A binder for this carrier domain-containing protein from Actinomycetes faces a mixed surface: aromatic, aliphatic and methionine side chains lie among serines and acidic residues. The chemical problem is to shield the nonpolar groups from water without leaving their polar neighbors short of partners.

The target sequence is: MSADTAELEKLLVEWVERWIEGESDMAIGARTNLSHTGLLDSMAIVGLISYLEEQAGTEFDFATYDPMKGVSIQGLIKHCVG

The starting design, a 67-residue helical minibinder, is: STPKEQLERKIREIKANPNAEDKDFKALMADIDAVSKIPGAITREEYRVMAIQVMINAGIAAEKAAK

The predicted pose of the binder on its target:
Amino acid sequence: MSADTAELEKLLVEWVERWIEGESDMAIGARTNLSHTGLLDSMAIVGLISYLEEQAGTEFDFATYDPMKGVSIQGLIKHCVG
Amino acid sequence: STPKEQLERKIREIKANPNAEDKDFKALMADIDAVSKIPGAITREEYRVMAIQVMINAGIAAEKAAK
């Protein structure tokens, strides 16, 4: 995993932790299935992907995303920059 | 019904379908992309929300199917 990828992972994990702060003490990692937590709705995931685009300087291509990958920080980063 | 209303219906249906498969999620994603290319059918924000809803529900289905 490259240094750029590692920084993006750190930033996105921190974003999610901030979002759920006070609602859960669940540990969030780059491989956590964010769809399954019940703590993030679709608007939260919109915000997370928008944050990723801003930090990475590129747009996320929804048309080519394999939806069966689900929503994990690692998966989003790999698709966006990888 | 409009292309937008058809998409909204399909999204509700796939959310309610415990037996939705990989091909169903991919087909819906392709439909959303195709409708996004129709002038005036859905906004950029609507496209992003719809695509993300499919991603979320596909992730739920994939986790449920894990052995």
């Amino acid at each position: 995993m490259s240094a750029d990828t590692a920084e993006l992972e750190k930033l996105l994990v921190e974003w999610v932790e901030r979002w759920i702060e006070g609602e859960s003490d669940m540990a969030i990692g780059a491989r956590t299935n964010l769809s399954h937590t019940g703590l993030l709705d679709s608007m939260a995931i919109v915000g997370l992907i928008s944050y990723l685009e801003e930090q990475a300087g590129t747009e996320f291509d929804f048309a080519t995303y394999d939806p069966m990958k689900g929503v994990s920080i690692q998966g989003l980063i790999k698709h966006c920059v990888g | 019904s409009t292309p937008k209303e058809q998409l909204e219906r399909k999204i509700r249906e796939i959310k309610a379908n415990p037996n939705a498969e990989d091909k169903d999620f991919k087909a819906l994603m392709a439909d959303i992309d195709a409708v996004s290319k129709i002038p005036g059918a859905i906004t950029r924000e609507e496209y992003r929300v719809m695509a993300i809803q499919v991603m979320i529900n596909a992730g739920i289905a994939a986790e449920k199917a894990a052995k």

All structures and binding effects here are predicted by a model, so experiments could give different answers. Each mutant is made from, and compared with, the best design so far, called the incumbent. Mutations always refer to the binder.

The D22E mutant is a better predicted binder than the start and becomes the incumbent. In helix 2, both side chains rest against target M68, but glutamate also brings its charge near target D66. That proximity should be unfavorable, so the contacts do not explain the gain.

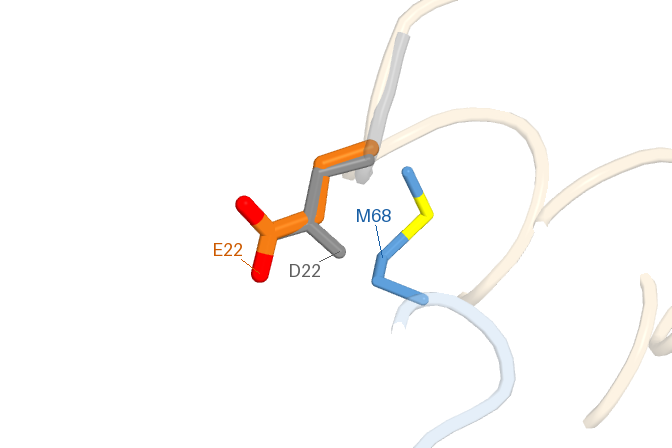
D22E beside target M68, with the old side chain in gray, the new one in orange and target residues in blue. These views use one predicted model apiece and draw its polar contacts as dashes; the text follows the consensus of the predictions, so the two can differ.

Y47S, in helix 3, is predicted to be tolerated without benefit, and the incumbent stays. Serine gives up the ring's contact with target F62, while binder R48 loses its hydrogen bond to target S50 and binder M55 leaves target F60. The tyrosine appears dispensable despite these losses.

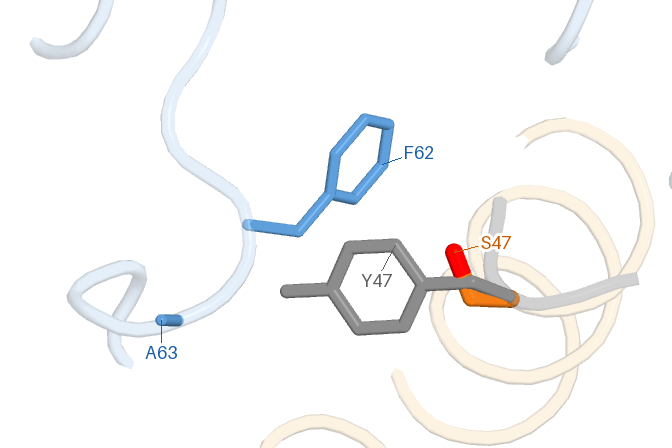
Y47S with target F62 and A63.

Together, E8R and R48K are predicted to destabilize the complex. Position 8, in helix 1, makes no lasting target contact with either side chain. In helix 3, lysine still meets target F62 but lacks arginine's hydrogen bond to target S50 and salt bridge to target E53. These losses are a plausible cause, although this mutant cannot separate the two mutations.

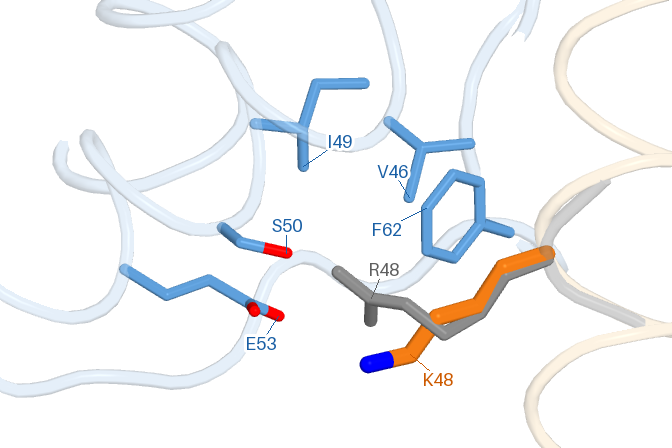
R48K with target V46, I49, S50, E53 and F62.

Combining A58V with E63N in helix 3 gives a much poorer predicted binder. Valine keeps alanine's contacts with target P67 and M68, but binder F25 separates from that methionine. Asparagine loses glutamate's hydrogen bond to target N33 and only grazes target H36, which gains a hydrogen bond to the binder's G59 backbone. Crowding, the lost bond or both may be responsible.

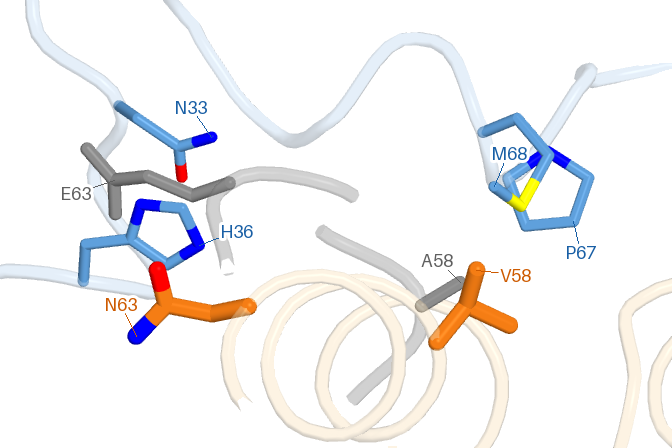
A58V and E63N with target N33, H36, P67 and M68.

K26E is predicted to be damaging. This helix 2 position keeps its contact with target P67, but now places a negative charge near target D66, as binder E22 already does. The added repulsion probably outweighs a new contact between binder F25 and the proline.

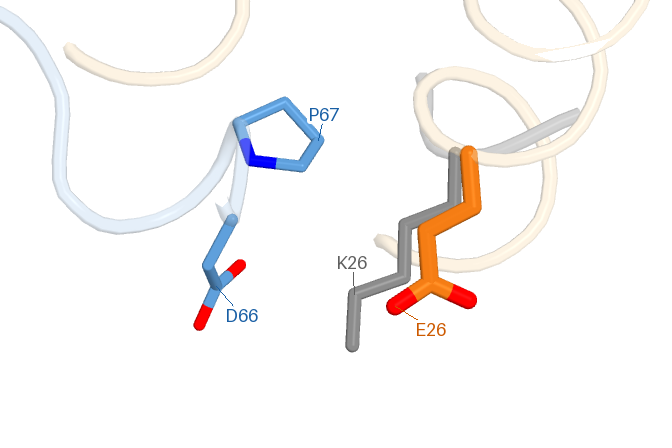
K26E with target D66 and P67.

The pair R48M and V54L is predicted to destabilize the complex greatly. Methionine lies against target V46 and F62 but cannot reproduce arginine's polar bonds, and leucine, further along helix 3, loses valine's glancing contact with target P67. Binder F25 and A58 also release target M68, and binder E63 loses its bond to target N33. A new salt bridge from binder R44 to target E53 apparently cannot compensate; each mutation's share is unresolved.

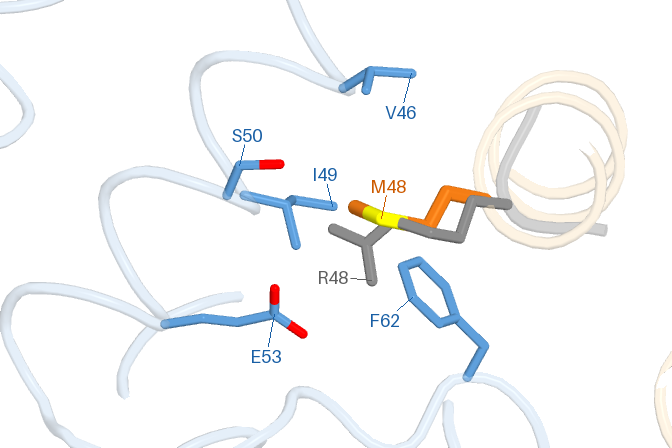
R48M with target V46, I49, S50, E53 and F62.

With R48A alone, the mutant is a poorer predicted binder. Alanine still touches target F62, but the bonds to target S50 and E53 disappear, as does binder M55's contact with target F60. Nonpolar contact by itself seems insufficient here.

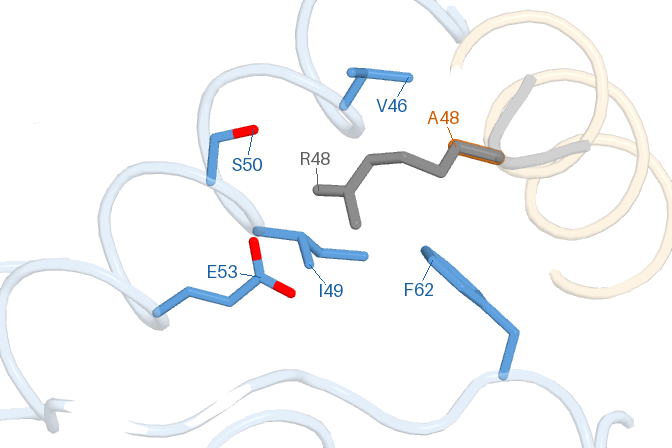
R48A with target V46, I49, S50, E53 and F62.

A58Y is predicted to be severely damaging. Tyrosine meets target P67 and M68 as alanine does, yet binder K26 loses the proline and binder F25 the methionine. The large ring likely holds helix 2 away from the target, a reading also consistent with the mutant containing A58V.

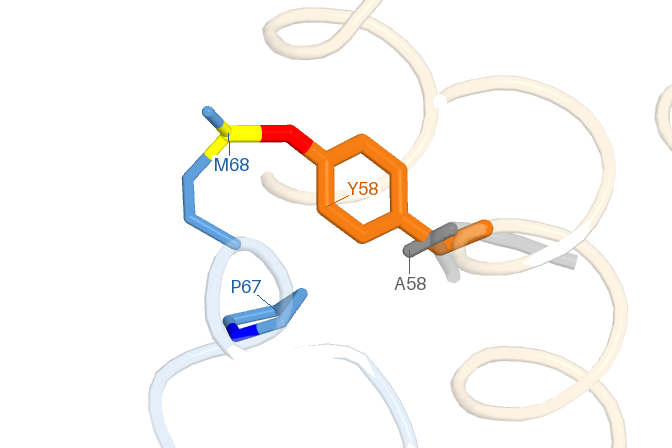
A58Y with target P67 and M68.

I52V is predicted to stabilize the complex greatly, and it joins D22E in the incumbent. In the middle of helix 3, isoleucine contacts target S42, I45, V46, I49 and F62. Valine, one carbon smaller, keeps all but I49, and binder R48 now reaches target V46. The shorter branched side chain may let the helix settle more comfortably into this largely hydrophobic patch.

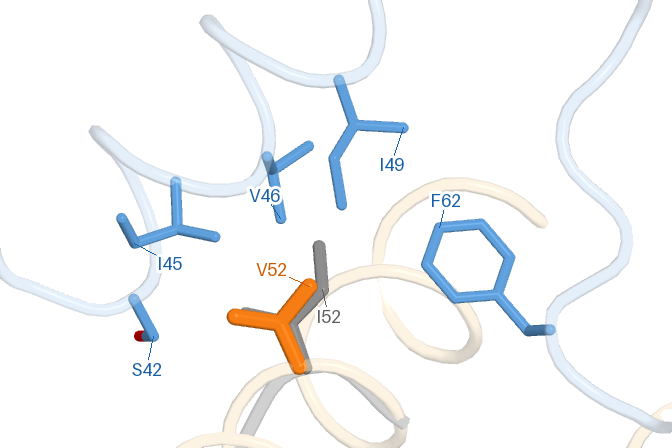
I52V with target S42, I45, V46, I49 and F62.

On this background, R48K alone yields a poorer predicted binder. Lysine retains contact with target V46 and F62 but forms neither bond to target S50 and E53, and binder V52 parts from target F62. Positive charge is evidently not enough; the reach and multiple hydrogen-bond donors of arginine's guanidinium group probably matter.

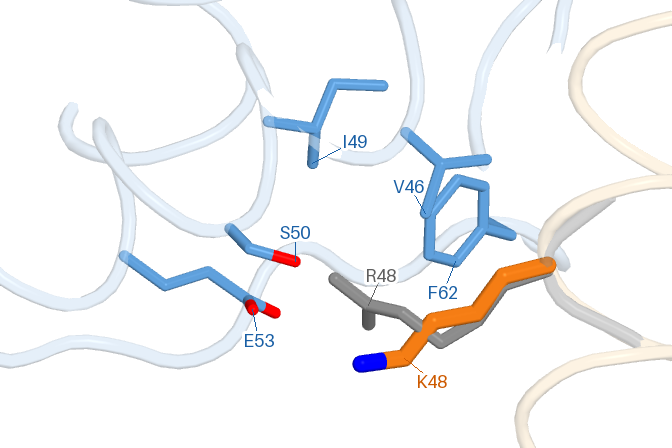
R48K with target V46, I49, S50, E53 and F62.

I56Y, in helix 3, is predicted to be highly damaging. Isoleucine touches target S35 and S42, whereas tyrosine also reaches target L40, D41 and I45 and forms backbone-mediated hydrogen bonds with S35 and L40. Meanwhile, binder R48, M55 and A58 lose target V46, V71 and M68, respectively. The ring seems to gain its local contacts by disturbing the rest of the helix.

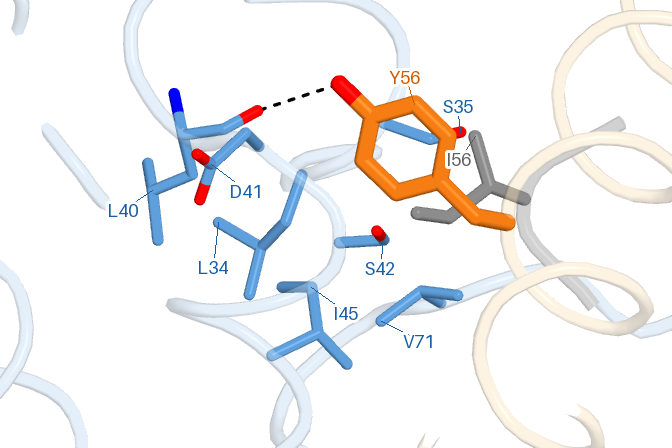
I56Y with target S35, L40, D41, S42, I45 and V71.

E45W is predicted to be roughly neutral and is not carried forward. Glutamate, early in helix 3, only brushes target M43 and V46, while tryptophan lies against both. The contacts do not reveal why the extra coverage brings no gain.

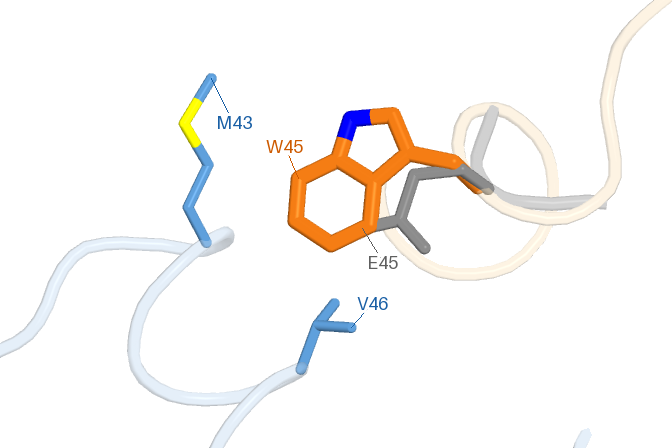
E45W with target M43 and V46.

R48H is predicted to destabilize the complex. Histidine preserves the contacts with target V46 and F62 but appears too short to bond with target S50 and E53. Binder V52 also loses target F62, and binder M55 loses target F60.

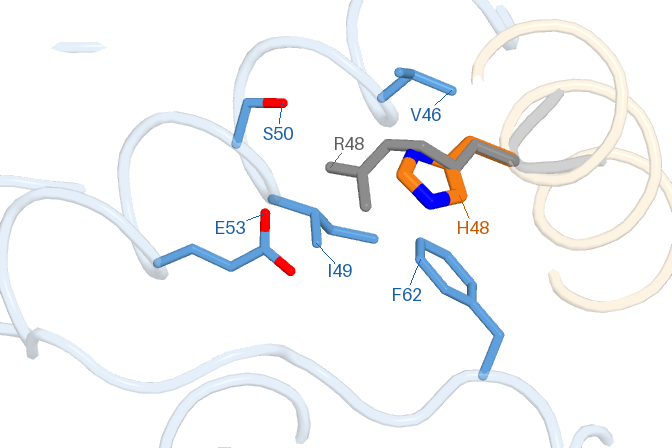
R48H with target V46, I49, S50, E53 and F62.

E45L combined with K67Q is predicted to be advantageous, and both enter the incumbent. Leucine settles against target M43, which glutamate hardly reaches, while the binder's terminal residue 67 has no persistent target contact in either form. Hydrophobic pairing with methionine is a possible explanation, but leucine is not tested alone, and the neutral tryptophan result suggests that covering M43 does not suffice.

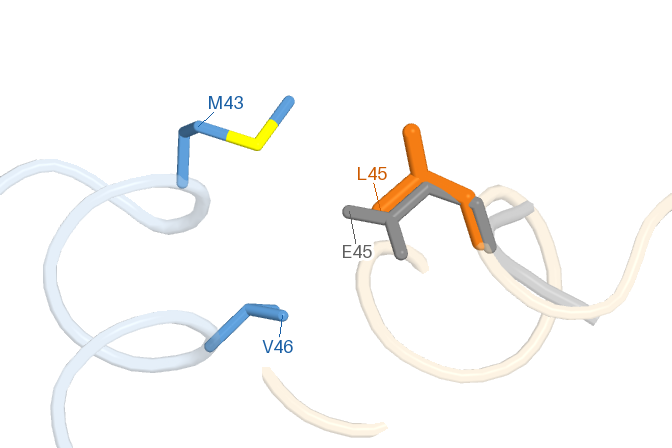
E45L with target M43 and V46.

Introduced into this incumbent, I56Y again gives a far poorer predicted binder. Tyrosine keeps isoleucine's contacts with target S35, S42 and I45, adding target D41 and a hydrogen bond to the target's L40 backbone. Binder M29, R48 and A58 lose target P67, V46 and M68, respectively, which again suggests excess bulk.

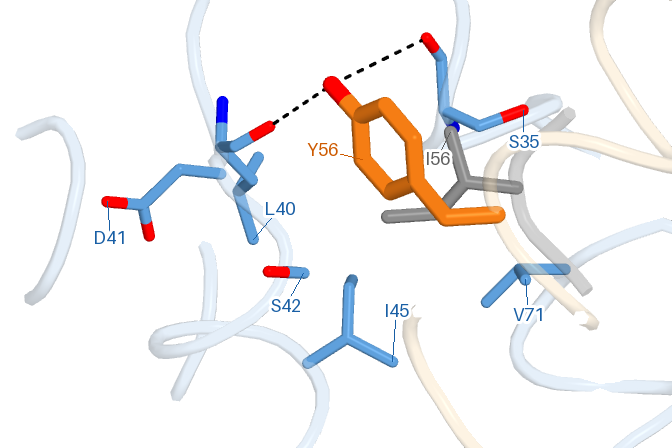
I56Y with target S35, L40, D41, S42, I45 and V71.

F25N, in helix 2, is predicted to destabilize the complex severely. Asparagine still touches target M68, but a small polar amide is presumably a weak substitute for an aromatic face against methionine's polarizable sulfur and nonpolar chain.

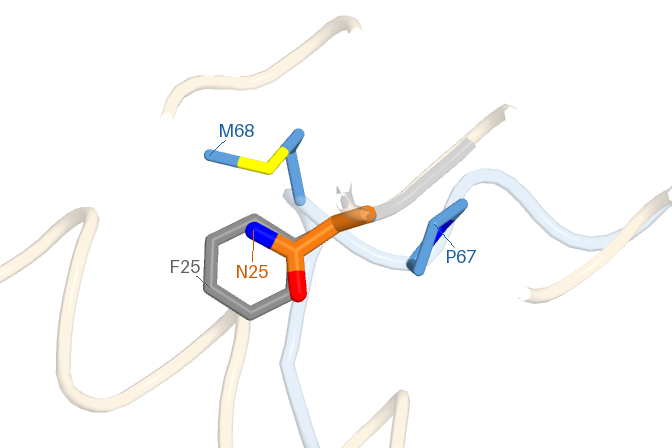
F25N with target P67 and M68.

The mutant carrying D33L and A62G is a poorer predicted binder. Leucine in helix 2 contacts target A63 just as aspartate does, while glycine in helix 3 loses most of alanine's contact with target M68. Glycine also tends to weaken helices, but neither mutation can be blamed individually.

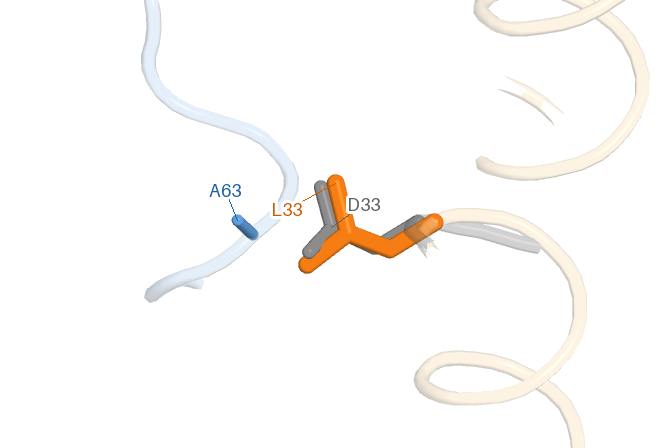
D33L with target A63.

The best design overall carries D22E, E45L, I52V and K67Q. It is a far better predicted binder than the start, and its interface is modelled with confidence.

Its sequence is: STPKEQLERKIREIKANPNAEEKDFKALMADIDAVSKIPGAITRLEYRVMAVQVMINAGIAAEKAAQ

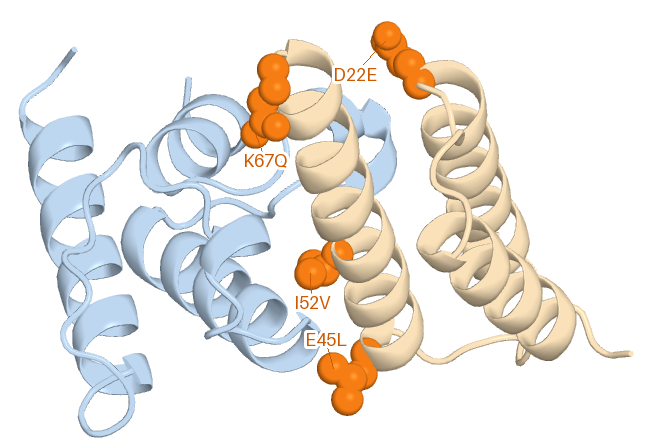
The final complex, with the target in pale blue, the binder in pale orange and side chains that differ from the start as orange spheres.

The predictions favor a binder whose helix 3 lays compact hydrophobic side chains across the target's nonpolar patch. Valine is preferred to isoleucine at binder position 52, facing target I45, V46 and F62, and isoleucine to tyrosine at position 56. Binder A51 and M55 also cover target F62, though neither is varied. Arginine at binder position 48 links this patch to target S50 and E53, which no tested replacement does. Leucine at binder position 45, against target M43, is favored at least alongside K67Q, whereas binder position 47 tolerates serine.

Around target P67 and M68, the predictions favor aromatic F25 and small A58 on the binder, with glutamate at 22 and lysine at 26. They support keeping binder D33, V54, A62 and E63 only through paired mutations. The changes they disfavor most clearly are bulky rings at binder positions 56 and 58, a small polar residue at 25, an acid at 26 near target D66, and loss of the arginine at 48.